The target is a TonB C-terminal domain-containing protein from Weeksellaceae.

Target sequence: MKKIYPLLFVFLGLFVSAQETPVKTDSIYTMVEENAEFPGGIIEFRKAITNGFDASKIRGSGSLSCEATFVIDREGKISDIQYTGNASLGKEIVRTLSTIKTRWRPAKINGEPVKFMFRFPITMNFQ

Starting nanobody binder, numbered sequentially along the chain: EVQLLESGGGLVQPGGSLRLSCAASGRDFSLDFTAWFRQAPGKERELVSEIGYDDPPKYADSVKGRFTISRDNSKNTLYLQMNSLKPEDTAVYYCNAFDLEDDTFNIYWGQGTLVTVSS

In silico complex, binder last:
Amino acid sequence: MKKIYPLLFVFLGLFVSAQETPVKTDSIYTMVEENAEFPGGIIEFRKAITNGFDASKIRGSGSLSCEATFVIDREGKISDIQYTGNASLGKEIVRTLSTIKTRWRPAKINGEPVKFMFRFPITMNFQ
Amino acid sequence: EVQLLESGGGLVQPGGSLRLSCAASGRDFSLDFTAWFRQAPGKERELVSEIGYDDPPKYADSVKGRFTISRDNSKNTLYLQMNSLKPEDTAVYYCNAFDLEDDTFNIYWGQGTLVTVSS
Repeated sequence: MKKIYPLLFVFLGLFVSAQETPVKTDSIYTMVEENAEFPGGIIEFRKAITNGFDASKIRGSGSLSCEATFVIDREGKISDIQYTGNASLGKEIVRTLSTIKTRWRPAKINGEPVKFMFRFPITMNFQ
Repeated sequence: EVQLLESGGGLVQPGGSLRLSCAASGRDFSLDFTAWFRQAPGKERELVSEIGYDDPPKYADSVKGRFTISRDNSKNTLYLQMNSLKPEDTAVYYCNAFDLEDDTFNIYWGQGTLVTVSS
């Protein structure tokens, strides 16, 4: 018992020292140690999207695709919502994402919150 | 590779009933959000009814009390029971569905089924 307690304090001190590699708080990362996560996970994020998305606004035929990107900041807020690909689909996904006010759990490197670029591909198929 | 196939449309007299079905193909497919839309000649496509995860069904004001949306997840099938049909319900009815697979948000439309309400 006594040996374990002194080793735990020394280990905590060494652990803290070993993990003090600075992160750049201004940088937007695409690779992290802990991923950003929507509260309740991907299923709850999907529900938030489907509840806000108006599929009737999309004009086109066949198969449409786009990819949305957005920044999840160190406080879990989303910003800088952009798209590439089909404009009709992209404009609607951007609108939908901007209505979701739920804070994400931020991505982390060495236990520190970082800005993270999230990529979200979308397809719409007409039959 | 989800495909949606609507059926059950046809010609019916005012005051009649029809039941529309939308079968989703895909062995492990799970519908997250499903809806019925309609498009009358010369009009824009409009939402008729929708049903999501835990939310109660929603209806357009023009069909409340007459139409009932339901789904049978064991058959991957969406239904629209249409009662007290009126000429203004004449339209092509479309099934719409959403899912998430392989981190891609997928949105599907069927080809539609024609409903004609005429005396």

All structures and binding outcomes here are computer predictions, not measurements.

## Round 1: position 53

Would one anticipate weaker binding after changing tyrosine 53 to glycine in the binder's CDR2? Yes, weaker binding is predicted. Tyr53 rests against target Lys47, whereas glycine only grazes target Ile43, and binder Phe33 also loses target Thr50. The starting design remains the template, the best design so far.

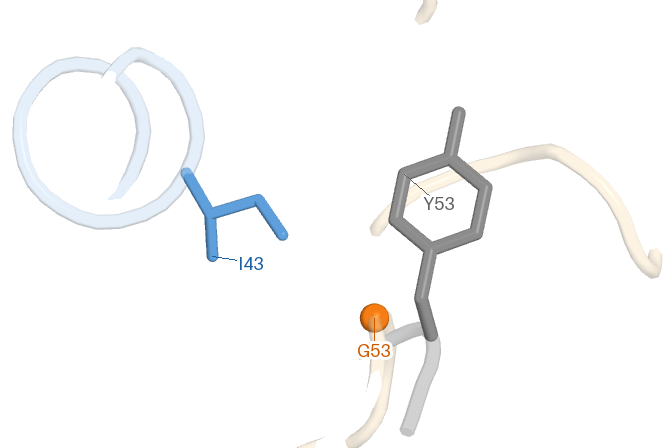
Tyrosine 53 to glycine near target Ile43, with the old binder overlaid on the new pose: old residue gray, new orange, target blue. Here and below, any dashes link polar atoms that lie close in one sampled model; the text follows the consensus of the predictions, so the two can differ.

## Round 2: position 104

Should threonine 104 to asparagine, in CDR3, be avoided? No, it boosts predicted binding and joins the template. Threonine lies against target Pro121 and Ile122. Asparagine keeps Pro121, gives up Ile122 and forms a hydrogen bond with Thr123, a polar neighbor on the same target strand.

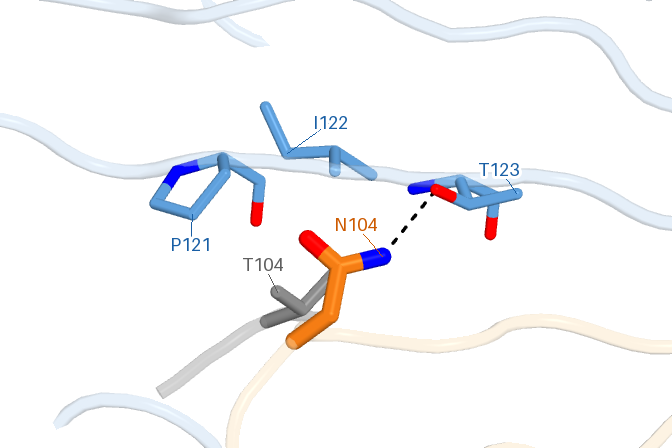
Threonine 104 to asparagine beside target Pro121, Ile122 and Thr123.

## Round 3: position 33

If you tried phenylalanine 33 to tryptophan in CDR1, what would you anticipate? Essentially no change in modelled binding, so the template stands. Either ring meets target Thr50. Binder Asp55 gains a salt bridge to target Lys47 while binder Tyr53 leaves that lysine, perhaps an even trade.

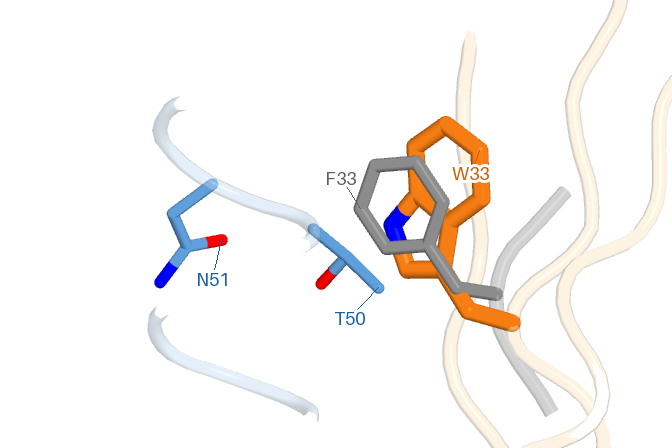
Phenylalanine 33 to tryptophan near target Thr50 and Asn51.

## Round 4: position 98

What happens when the binder carries phenylalanine 98 to isoleucine in CDR3? Predicted binding deteriorates sharply, and the edit is dropped. The ring spans target Thr50 and Phe53, but isoleucine reaches only Thr50. Being hydrophobic is apparently not enough here.

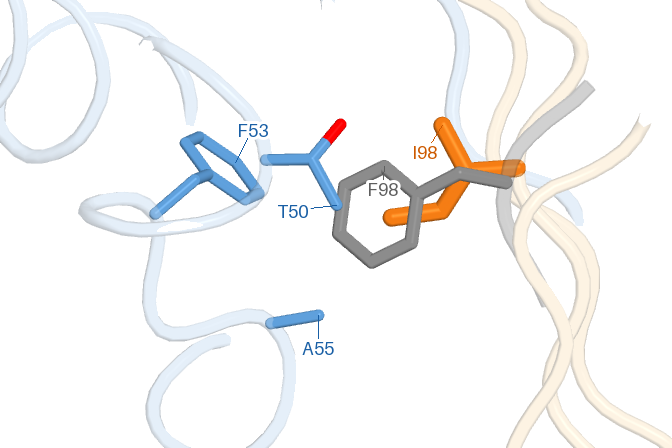
Phenylalanine 98 to isoleucine with target Thr50, Phe53 and Ala55.

## Round 5: position 107

Does the isoleucine 107 to serine variant bind more tightly than the template? No, it is predicted to bind far less tightly, so isoleucine stays. This CDR3 residue sits against target Phe53 and Met124 while its backbone pairs with target Thr123 and Asn125. The variant cannot be placed reliably on the target, plausibly because small, polar serine removes a hydrophobic anchor.

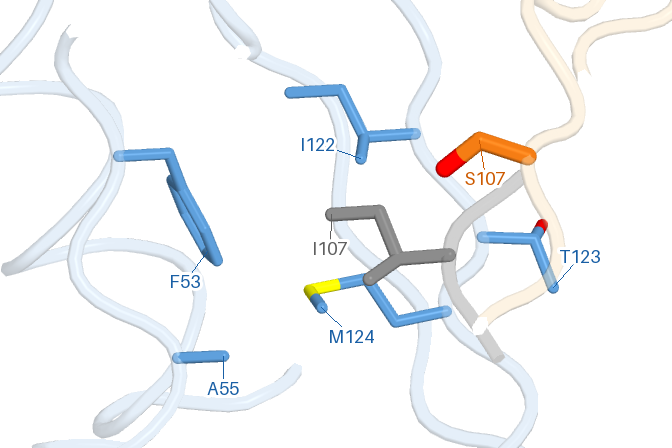
Isoleucine 107 to serine with target Phe53, Thr123 and Met124.

## Round 6: position 100

Would leucine 100 to glutamate, in CDR3, strengthen the binder's grip? No, it weakens the modelled grip and is discarded. Glutamate stays against target Arg46 and forms a salt bridge with it, but the backbone hydrogen bonds linking binder positions 100, 102 and 103 to that arginine disappear. The charge pair seems a poor replacement for them.

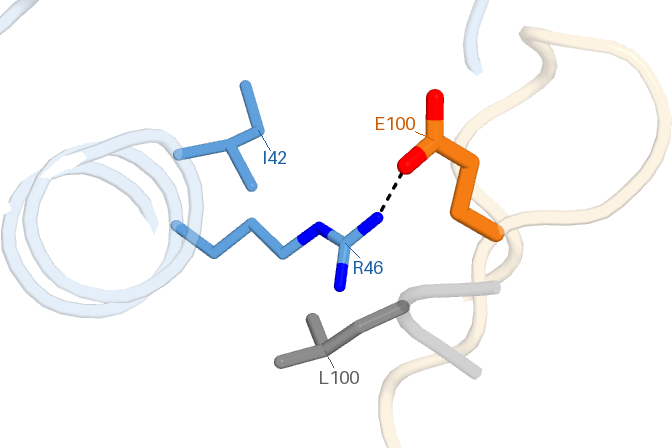
Leucine 100 to glutamate, overlaid near target Ile42 and Arg46.

## Round 7: position 105

Would one anticipate poorer binding from phenylalanine 105 to leucine in CDR3? No, comparable binding is expected, and the template is unchanged. Leucine retains target Phe120 and Ile122 and the backbone pairing, but loses the target helix's Arg46, Ile49 and Thr50. New contacts, binder Phe98 with target Ala55 and binder Asn106 with target Thr123, may compensate.

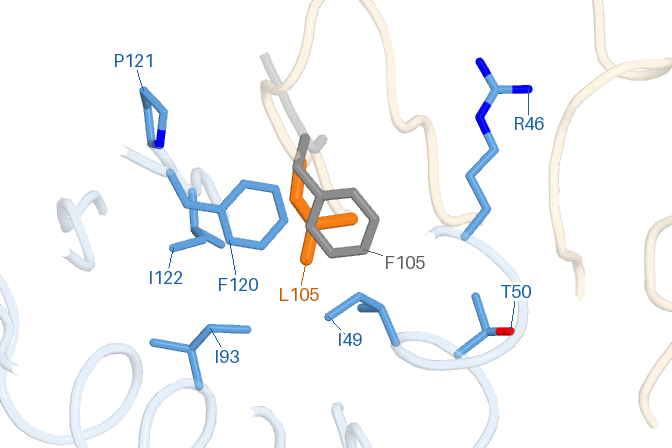
Phenylalanine 105 to leucine among target Arg46, Ile49, Phe120 and Ile122.

## Round 8: position 104

Should asparagine 104 to aspartate be avoided? Not necessarily; it is predicted to be neutral, though the template keeps asparagine. Aspartate only brushes target Arg46 and Pro121 and loses the hydrogen bond to target Thr123, while binder Val2 and Gln3 pick up target Gln127. That hydrogen bond alone may therefore not explain round 2.

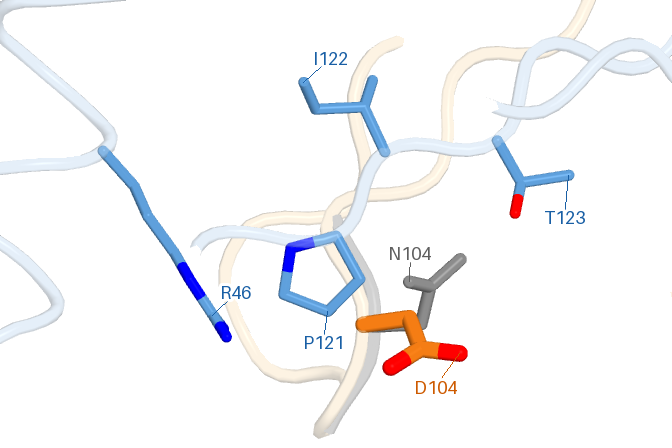
Asparagine 104 to aspartate near target Arg46, Pro121 and Thr123.

## Round 9: position 33

If you tried phenylalanine 33 to valine, what would you expect? An improvement in computed binding, which puts valine in the template. Contact with target Thr50 persists, and binder Arg45, Asp55 and Lys58 gain polar links to target Ser56, Lys47 and Asn51, respectively, although binder Tyr53 and Trp109 lose contacts. A smaller side chain may let the surrounding surfaces settle together.

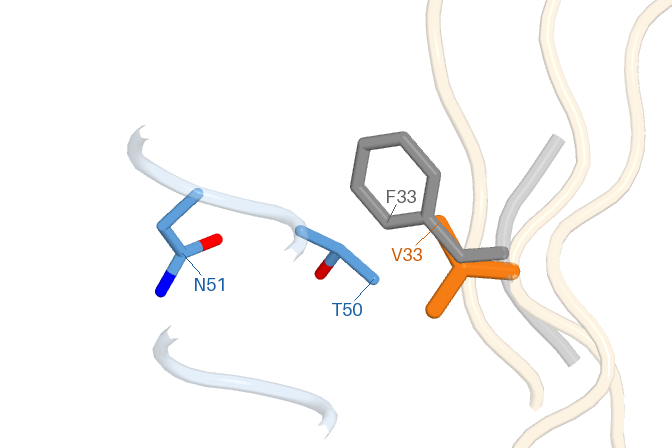
Phenylalanine 33 to valine near target Thr50 and Asn51.

## Round 10: position 108

What happens with tyrosine 108 to glutamine in CDR3? Binding is predicted to improve, and the edit is carried forward. Both side chains lie against target Asn125, so the direct contact does not explain the gain. Elsewhere, binder Tyr53 regains target Lys47 and hydrogen-bonds to target Glu44, while binder Asn104 switches to backbone pairing with target Thr123.

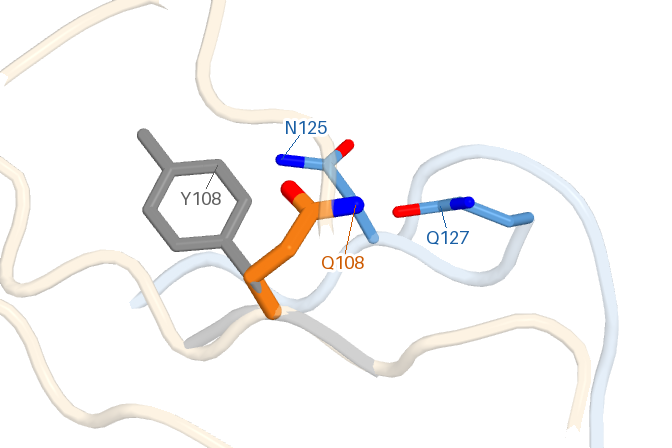
Tyrosine 108 to glutamine beside target Asn125 and Gln127.

## Round 11: position 103

Does aspartate 103 to asparagine, in CDR3, give tighter binding? No, modelled binding is much weaker, so aspartate stays. Both residues merely skim target Arg46 and Pro121, which explains little. The negative charge may help position the loop near Arg46; without it, binder Tyr53, Asp55 and Leu100 each lose a contact with the target helix.

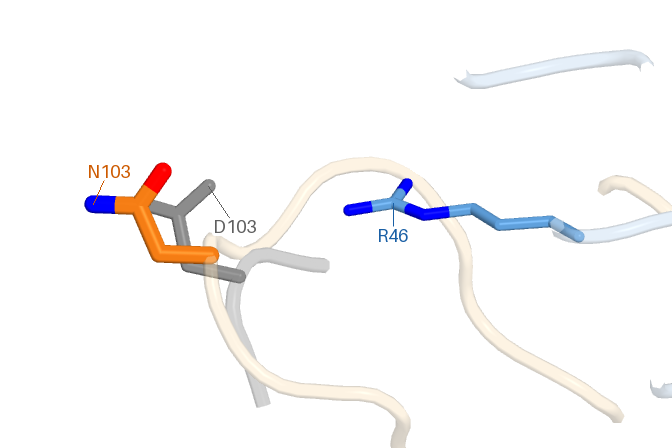
Aspartate 103 to asparagine near target Arg46.

## Round 12: position 98

Would phenylalanine 98 to lysine strengthen the grip? No, the predicted grip weakens, and the template keeps its ring. Like isoleucine, lysine meets target Thr50 but misses target Phe53. A flexible, charged chain probably substitutes poorly for aromatic packing.

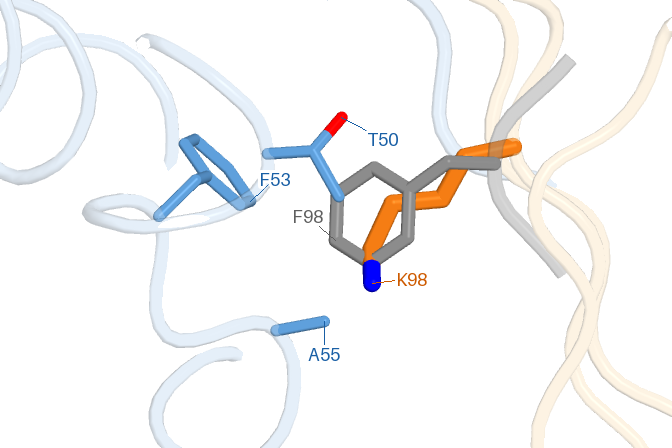
Phenylalanine 98 to lysine with target Thr50, Phe53 and Ala55.

## Round 13: position 100

Would one anticipate weaker binding from leucine 100 to glutamate on the current template? Yes, far weaker binding is predicted, and leucine stays. Leucine now nestles against target Ile43, Arg46 and Lys47, while glutamate keeps only Ile43. The binder shifts, with its Val33 leaving target Thr50 and its Phe37 leaving target Ser56. Despite the positive charges, this patch seems to prefer a nonpolar partner.

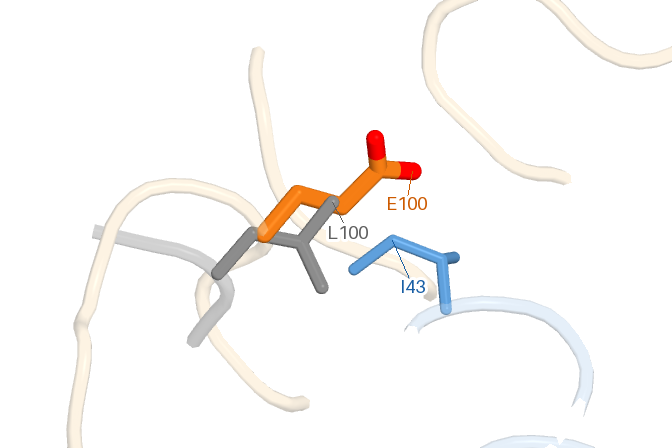
Leucine 100 to glutamate, overlaid near target Ile43.

## Round 14: position 98

Should phenylalanine 98 to leucine be avoided? Yes, computed binding drops steeply, and the edit is set aside. Leucine loses both target Thr50 and Phe53 and scarcely reaches target Arg46. All three replacements lose Phe53, suggesting that the ring's reach and flat shape matter.

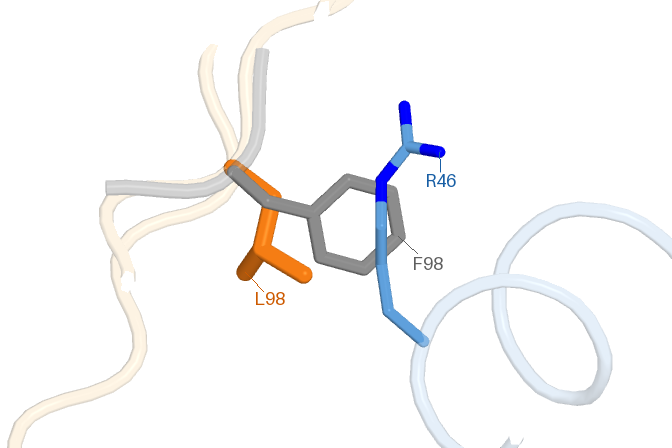
Phenylalanine 98 to leucine, overlaid near target Arg46.

## Round 15: position 105

If you tried phenylalanine 105 to leucine on this template, what would you anticipate? A decline in predicted binding, so phenylalanine remains. Leucine again gives up target Arg46, Ile49 and Thr50. This time binder Tyr53 also loses target Glu44 and binder Leu100 loses target Ile43, which may be why a once neutral edit now costs something.

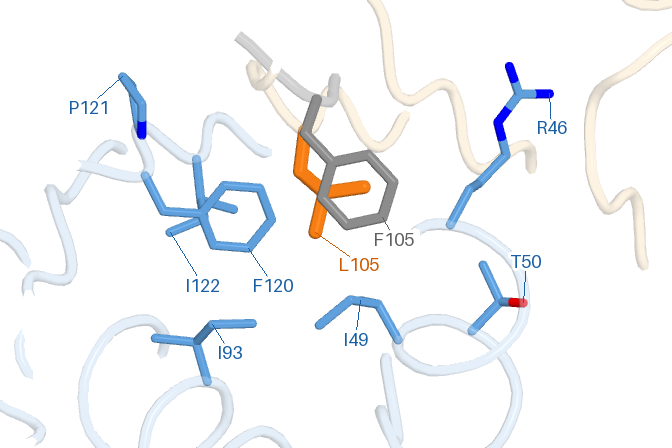
Phenylalanine 105 to leucine among target Arg46, Thr50, Phe120 and Ile122.

## Round 16: position 53

What happens when the binder carries tyrosine 53 to tryptophan? Binding is expected to deteriorate greatly, and tyrosine is retained. Tryptophan leans on target Ile43, abandoning target Lys47 and the hydrogen bond to target Glu44. Given the glycine result, tyrosine's size and hydroxyl appear to suit this helix.

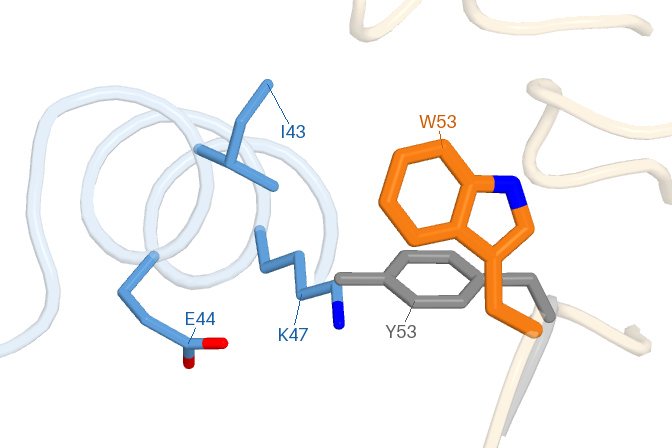
Tyrosine 53 to tryptophan near target Ile43, Glu44 and Lys47.

## Round 17: position 104

Does returning asparagine 104 to threonine tighten binding? No, it loosens predicted binding greatly, so the template stands. Threonine touches target Pro121 but loses the backbone pairing with target Thr123, and binder Tyr53 and Leu100 lose helix contacts. Since aspartate is tolerated in round 8, threonine's branching close to the backbone may be what disfavors it in this loop.

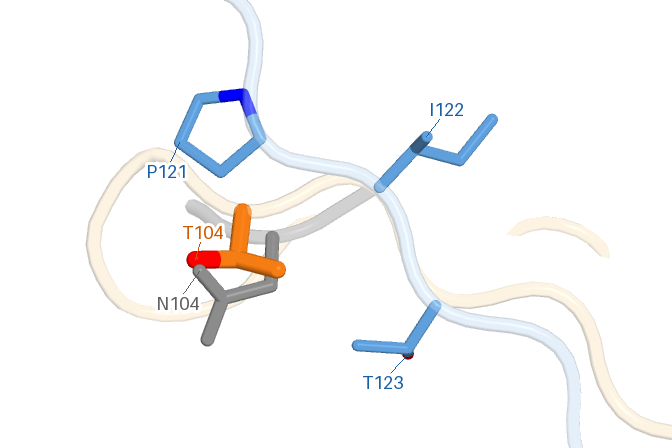
Asparagine 104 to threonine beside target Pro121, Ile122 and Thr123.

## What the predictions favor

The best design combines threonine 104 to asparagine, phenylalanine 33 to valine and tyrosine 108 to glutamine, and is predicted to bind far better than the start.

Final sequence: EVQLLESGGGLVQPGGSLRLSCAASGRDFSLDVTAWFRQAPGKERELVSEIGYDDPPKYADSVKGRFTISRDNSKNTLYLQMNSLKPEDTAVYYCNAFDLEDDNFNIQWGQGTLVTVSS

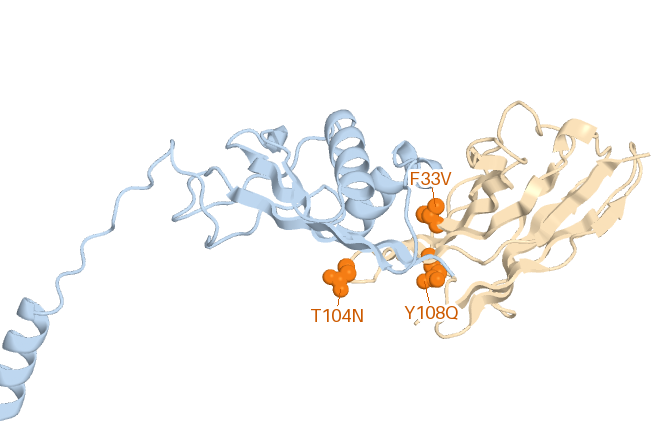
The final complex, with the target pale blue, the binder pale orange and the changed side chains as orange spheres.

The predictions favor a binder that pairs its backbone with the target strand at Thr123 and Asn125 and covers the neighboring surface with hydrophobic side chains. Binder Phe98 and Ile107 meet target Phe53, binder Leu100 lies on the helix, binder Phe105 bridges helix and strand, and binder Trp109, never edited, covers target Met124 and Phe126.

Around that core, the favored binder has compact valine at 33, tyrosine at 53, negative aspartate at 103, asparagine or possibly aspartate at 104, and glutamine at 108. Its Asp54 and Asp55, also untested, pair with target Lys47.

The predictions argue against nonaromatic residues at binder position 98, glutamate at 100, serine at 107, asparagine at 103, threonine at 104, and glycine or tryptophan at 53. Leucine at 105 is neutral at best, so an edit tolerated on one template deserves another check on the next.